Student: How does a binder grip a site where exposed aromatic rings sit among arginines and the polar backbone of loops? The target is a bacterial bifunctional methyl transferase/endonuclease, possibly just one domain of it.

Target sequence: MGRMTGTFNRQVYDVVRRIPRGTVATYGQVAALAGRPRAARFVGFALHANPEPGVIPCHRVVFRDGSLAPGFAFGGPDEQRRLLEAEGVAFVPPDDGSENAGAGGWRVDLDRCQWRA

Starting minibinder: SIGLRLEDLLKLSFLEATNILAEALVEAESDEDFQEARGLMAQVFEYWRKKKGVDAKDIKAALKAVDDDDDKEYHRAYSKMLKKAQ

In silico complex, binder last:
């Protein structure tokens, strides 16, 4: 088992497993629940190293403004959006009204869909 | 010393090396350990700039985002570096 599965990564995966289908958590929320509230910037490393894609639902992790990960490791932000929509997660259009910004411009409706852990 | 050596990190993939260093940054118990891990991360980034053309602007942005605790900017810059380094 490599250092990619250290204590922080395991704590992140434990939190992410608990995000219910049809909801999302922010990177900051995951970091805080993992016991490291100021480590949101490092949650992405753990998710890129996800040892069980599809089992650990990393697609349910979004930024605090509801935006998706441009480098979502398992098919990009369009795939992340598709997975979330299939689970019933609601999206709102970009603030500038652009409909052609792709998944990176559309944001999760956090008021409706953020996990209330 | 955080017990990590650059020569060992450079034998790993970009993803593996940077993940080890991210853990070291999270677990740093002193400013000295944090700055050591950050310095090693900068050196790993520079190696991959030379090896695979990882963009210097993304390296600068990522290191600034580490310093500023800016998760969105870090993820943006890192994702571009990772794509290039693969």
């Amino acid at each position: 088992m490599g250092r990619m599965t250290g204590t922080f990564n395991r704590q992140v995966y434990d939190v992410v497993r608990r995000i219910p289908r049809g909801t999302v958590a922010t990177y900051g929320q995951v970091a805080a629940l993992a016991g490291r509230p100021r480590a949101a910037r490092f949650v992405g490393f753990a998710l890129h190293a996800n040892p069980e894609p599809g089992v650990i639902p990393c697609h349910r992790v979004v930024f605090r403004d509801g935006s998706l990960a441009p480098g979502f490791a398992f098919g990009g932000p369009d795939e992340q959006r598709r997975l979330l929509e299939a689970e019933g997660v609601a999206f709102v259009p970009p603030d500038d009204g652009s409909e052609n910004a792709g998944a990176g411009g559309w944001r999760v409706d956090l008021d409706r869909c953020q996990w209330r852990a | 010393s955080i017990g990590l050596r650059l020569e060992d990190l450079l034998k790993l993939s970009f993803l593996e090396a940077t993940n080890i260093l991210a853990e070291a940054l999270v677990e740093a118990e002193s400013d000295e350990d944090f700055q050591e891990a950050r310095g090693l991360m900068a050196q790993v980034f520079e190696y991959w700039r030379k090896k695979k053309g990882v963009d210097a602007k993304d390296i600068k942005a990522a290191l600034k985002a580490v310093d500023d605790d800016d998760d969105k900017e870090y993820h943006r810059a890192y994702s571009k570096m990772l794509k290039k380094a693969q």

Tutor: It has to cover the rings while giving the polar groups partners. In this 86-residue binder, helix 2 lies across target F8, F42 and F45, and helix 5 reaches target H48 and F63. All structures and effects on binding here are a prediction model's presumably reasonable guesses, not measurements.

Student: What does L25->M/H75->Y do to the starting design?

Tutor: Predicted affinity is higher, and both edits carry forward in the best design so far. On helix 2, M25 rests against target F42 as leucine does. On helix 5, H75 meets target F63, A69 and P70, whereas tyrosine trades P70 for Y27, G44, H48 and G71. Binder L15 also gains target H48, while binder V66 leaves F42. The larger ring's reach may explain the gain, but neither edit is tested alone.

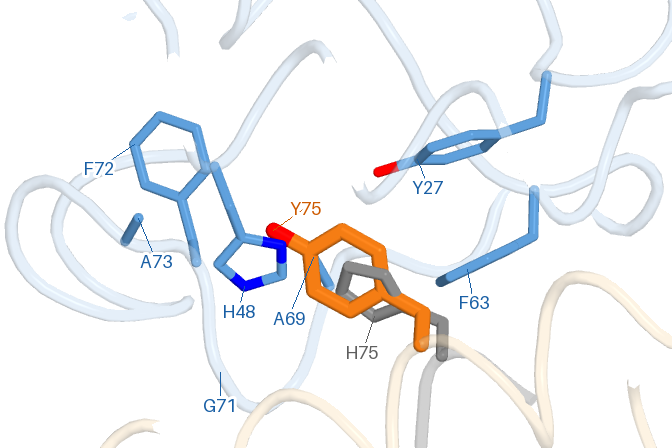
H75->Y, with the old side chain gray, the new one orange, and target residues including Y27, H48 and F63 blue. Dashes in these pictures mark polar contacts in a single prediction; the text goes by what most predictions agree on, which may be fewer bonds.

Student: Building on that, what about E23->V/S79->T?

Tutor: The modelled interaction gets much weaker. E23, on helix 2, hydrogen-bonds to the backbone of target F8 and N9, which valine only grazes. On helix 5, threonine keeps serine's contact with target G71 but loses its hydrogen bond to H48. Either polar loss could matter.

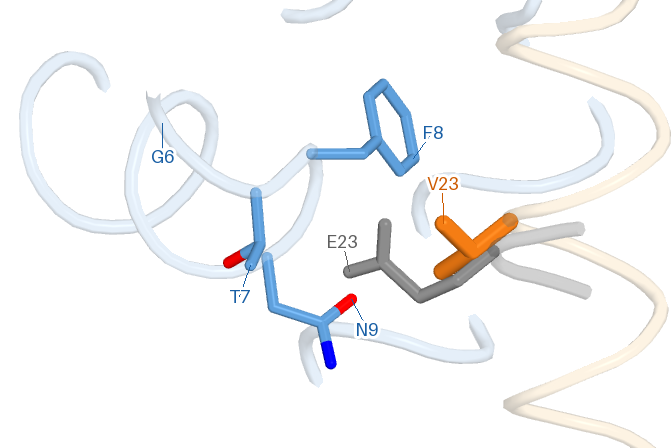
E23->V beside target G6, T7, F8 and N9.

Student: And L15->Y/A65->E?

Tutor: By the model, that design is far less likely to bind. Tyrosine on helix 2 keeps leucine's contact with target H48 and adds a hydrogen bond to the A49 backbone. On helix 4, A65 brushes target R41, while glutamate finds no lasting partner. Other hydrogen bonds appear, but binder N19 and E23 lose theirs to target N9, and binder T18 leaves F45. Perhaps helix 2 sits less well.

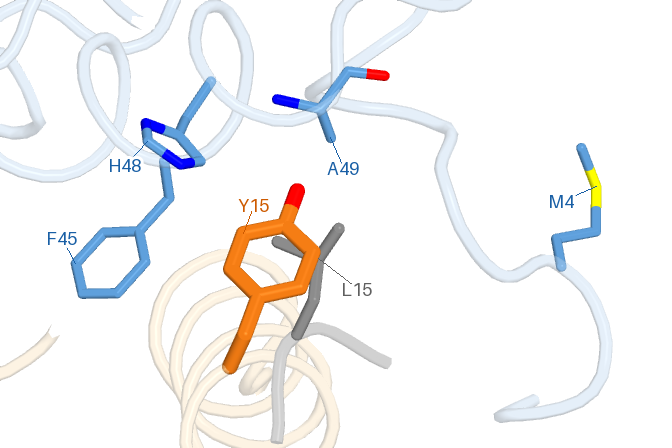
L15->Y near target M4, F45, H48 and A49.

Student: How does E23->Y/V66->Q fare?

Tutor: Predicted affinity is much lower. Beforehand, E23 bonds to the target backbone at F8 and N9, and the backbone of V66, on helix 4, bonds to target R41. The edited binder cannot be placed reliably, so there are no new contacts to explain the drop.

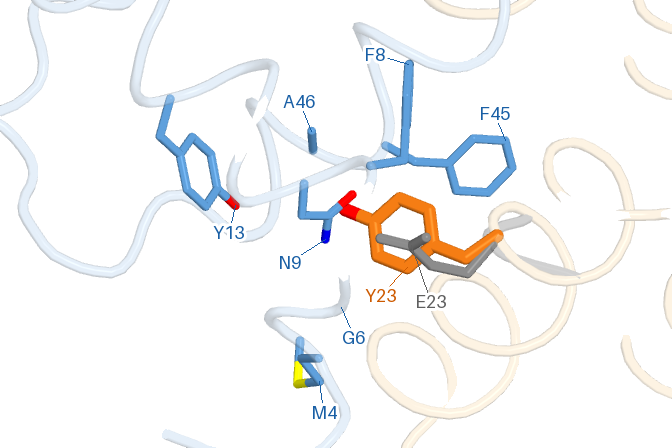
E23->Y laid onto the earlier design's pose, near target F8, N9 and F45.

Student: What happens with R76->E?

Tutor: The modelled interaction gets weaker. Either side chain on helix 5 touches target P70, and binder N19 gains contact with target F45, so the contacts don't explain it. The charge reversal might be unfavorable over a longer range.

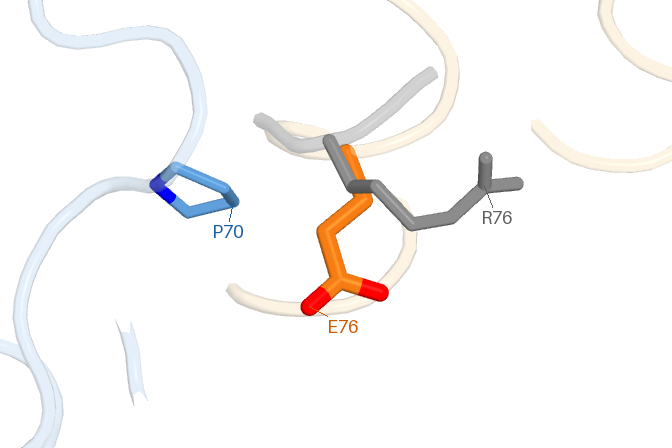
R76->E next to target P70.

Student: What about E27->L?

Tutor: Predicted affinity is lower. E27, on helix 2, forms a salt bridge with target R36, while leucine has no charge and hardly reaches it. Binder E23 also loses its bond to the target N9 backbone. The charge pair probably helps hold this part of the helix in place.

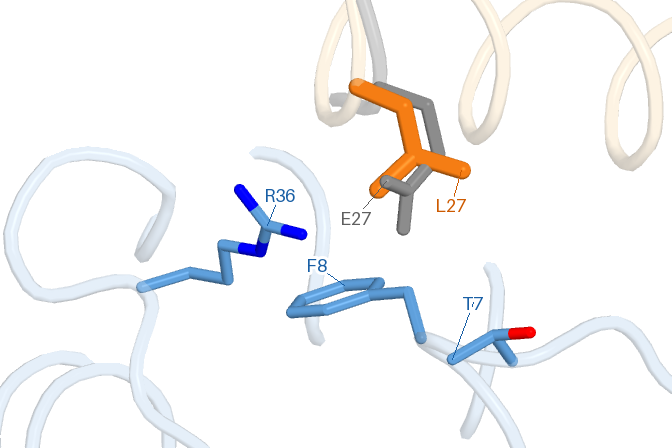
E27->L with target T7, F8 and R36.

Student: And E23->M/L82->Y?

Tutor: Binding becomes much less likely, by the model. Methionine lies against target M4 and N9 without glutamate's hydrogen bonds, and position 82, on helix 5, switches from target H48 to F72. Binder N19 also loses its bonds to target N9 and F45. The lost polar network is a plausible cause, though the edits' shares are unknown.

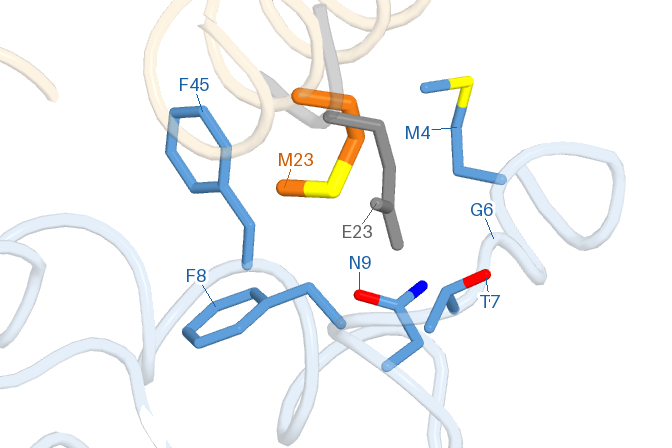
E23->M among target M4, F8 and N9.

Student: What does N19->Q do?

Tutor: It makes the modelled interaction much weaker. N19, on helix 2, hydrogen-bonds to target N9 and the backbone of F45. Glutamine merely leans on target F45 and A49, and binder E23 loses its bond to the N9 backbone. The amide group is the same, so the extra methylene apparently carries it past its partners.

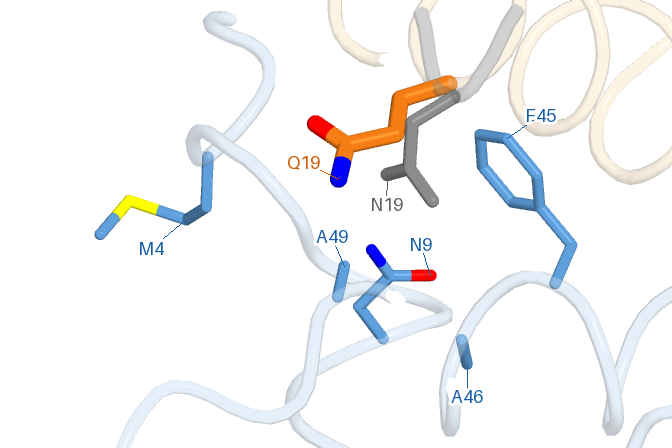
N19->Q beside target N9, F45 and A49.

Student: How about Y75->L?

Tutor: Predicted affinity is far lower. Tyrosine nestles among target Y27, H48 and F63, but with leucine the model finds no trustworthy arrangement of the complex. As this is a lone edit, it suggests that a shorter, branched side chain cannot replace a flat ring here.

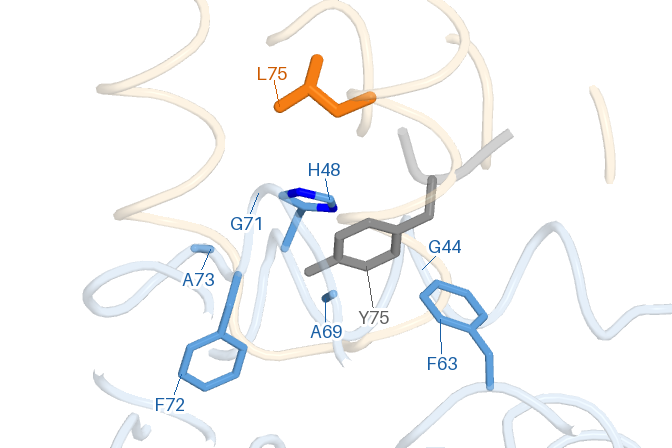
Y75->L laid onto the earlier design's pose, near target H48, F63 and A69.

Student: And N19->Q/V66->I?

Tutor: This design is much less likely to bind, by the model. Glutamine again gives up asparagine's hydrogen bonds for contact with target F45 and A49. Position 66 keeps its bond to target R41, which uses the binder's backbone. Since N19->Q alone causes a large drop, it probably accounts for this one.

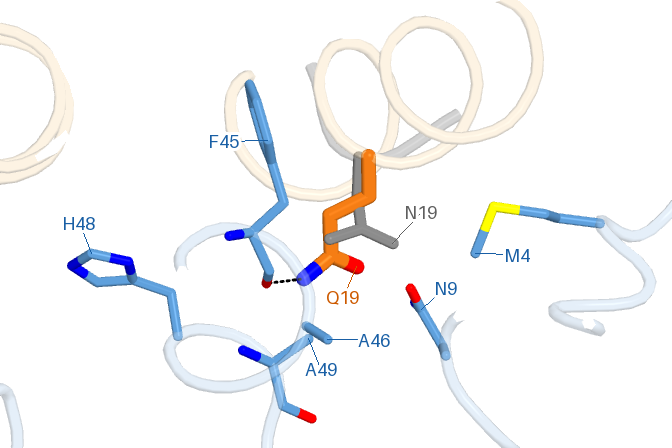
N19->Q with target N9, F45, H48 and A49.

Student: What comes of Y74->M?

Tutor: Predicted affinity is much higher, and M74 joins M25 and Y75 in the best design so far. Tyrosine at this helix 5 position touches target F45, while methionine touches both F45 and R41. Elsewhere, binder L15 gains target A49, binder N19 settles against F45, and binder Y75 exchanges contact with G71 for a hydrogen bond to the A73 backbone. A slimmer, flexible side chain may let both helices seat better.

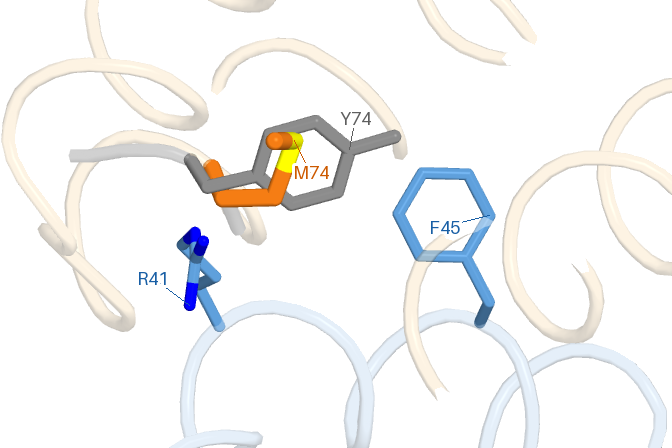
Y74->M against target R41 and F45.

Student: From there, what does L15->I change?

Tutor: The modelled interaction is about as strong as before, so leucine stays. Isoleucine keeps target H48 and A49 but loses M4, which suggests that this particular contact contributes little.

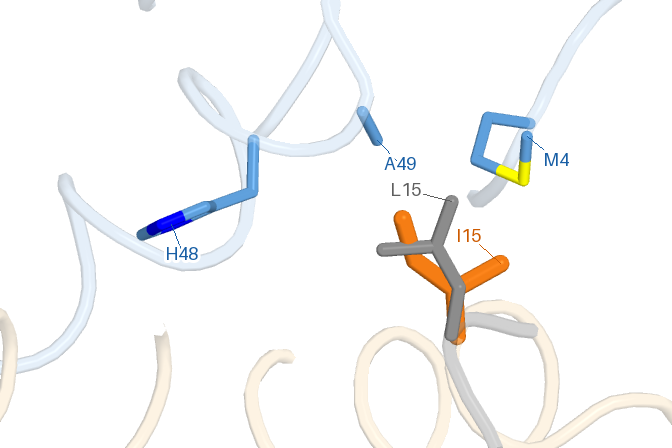
L15->I near target M4, H48 and A49.

Student: And E23->H/Y78->I?

Tutor: By the model, binding is less likely. In the best design so far, E23 bonds to the backbone of target T7 and F8, and histidine only skims that stretch. On helix 5, isoleucine keeps tyrosine's contacts with target F45 and H48 and adds G44. Binder V26 loses target A39. The missing hydrogen bonds are a likely cause, but removing the ring at 78 could contribute.

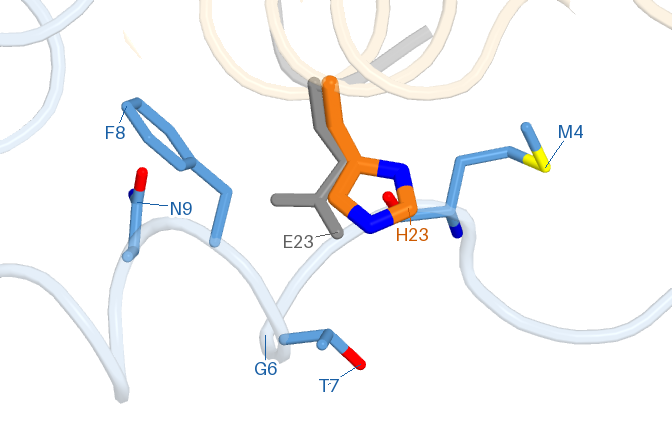
E23->H beside target M4, T7 and F8.

Student: What about E23->N/V26->I?

Tutor: Predicted affinity is essentially unchanged, and neither edit is kept. Asparagine hydrogen-bonds to the target F8 backbone, as glutamate does, and to N9 in place of T7. On helix 2, isoleucine covers target F8, R36, A39 and F42 just as valine does. Hydrogen bonding may therefore matter more than charge at 23, although the paired edit could mask a cost.

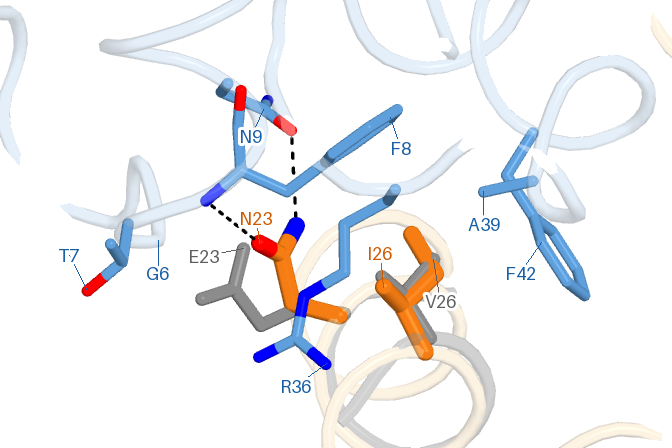
E23->N/V26->I with target F8, N9, R36, A39 and F42.

Student: How does S79->N do?

Tutor: It is about equally likely to bind, by the model, so serine remains. S79 bonds to the backbone of target G71, whereas asparagine touches G71 and bonds to H48. Binder Y75 gains target P70 but loses its bond to A73. These exchanges seem to cancel.

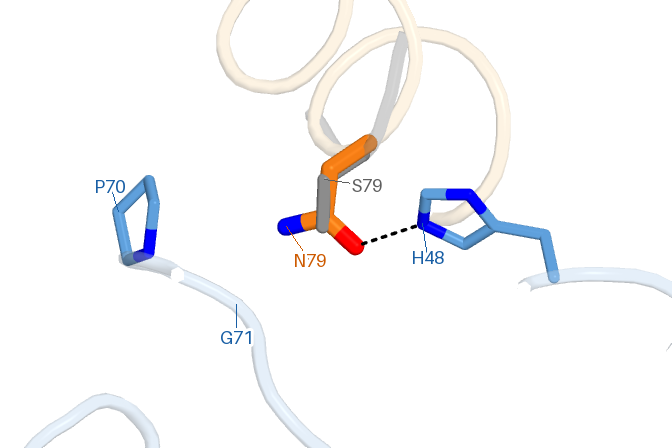
S79->N near target H48, P70 and G71.

Student: And M25->L/Y75->I?

Tutor: The modelled interaction gets far weaker. Beforehand, M25 covers target F42 and Y75 sits among target Y27, H48 and F63. Afterwards, the binder's placement is too uncertain to read contacts. Leucine at 25 reaches F42 in the starting design, so losing the ring at 75 is the likelier cause, in line with Y75->L.

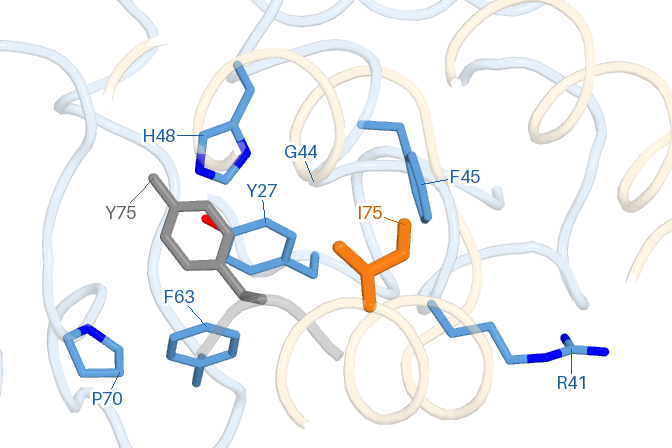
Y75->I laid onto the earlier design's pose, near target Y27, H48 and F63.

Student: What does D69->E do?

Tutor: Predicted affinity stays about level, and aspartate is retained. D69, in the loop before helix 5, forms a salt bridge with target R41. The longer glutamate still touches R41 but pairs with target R38, apparently an even trade.

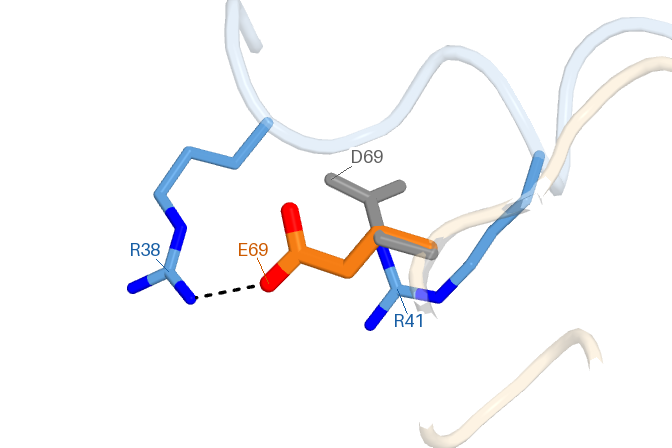
D69->E beside target R38 and R41.

Student: Which design is best overall?

Tutor: The one carrying L25->M/Y74->M/H75->Y. Its predicted affinity is much higher than the starting design's, and its interface is modelled with confidence.

Final sequence: SIGLRLEDLLKLSFLEATNILAEAMVEAESDEDFQEARGLMAQVFEYWRKKKGVDAKDIKAALKAVDDDDDKEMYRAYSKMLKKAQ

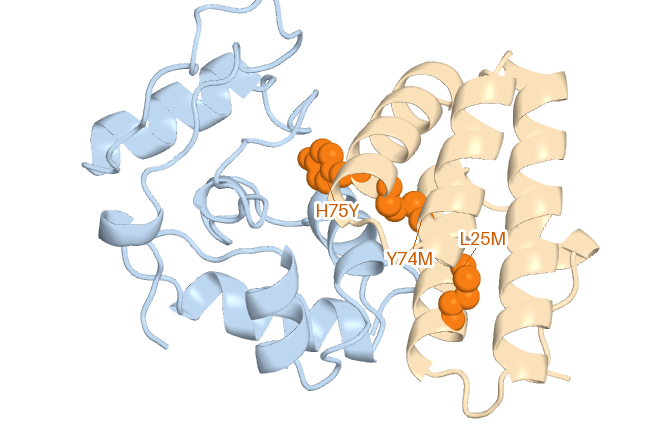
The whole final complex, with the target pale blue, the binder pale orange, and the side chains from L25->M/Y74->M/H75->Y as orange spheres.

Student: So what does this target want from a binder?

Tutor: The predictions favor a close-fitting nonpolar cover with precisely placed polar groups beside it. On helix 2, binder A22, M25 and V26 cover the patch formed by target F8, F42 and F45. On helix 5, they favor flexible methionine over tyrosine at 74, against target R41 and F45, and a ring at 75, with tyrosine spanning target Y27, H48 and F63.

For the polar groups, they favor a short amide at binder 19 for target N9 and the F45 backbone, glutamate or perhaps asparagine at 23 for the backbone around target F8, and an acid at 27 facing target R36. Binder positions 15, 69 and 79 tolerate the conservative swaps tried.

The predictions argue against lengthening N19, replacing the ring at 75 with a branched aliphatic side chain, making 27 nonpolar or reversing the charge at 76. With less certainty, because those edits all come in pairs, they also argue against side chains at 23 that give up its hydrogen bonds to the target backbone.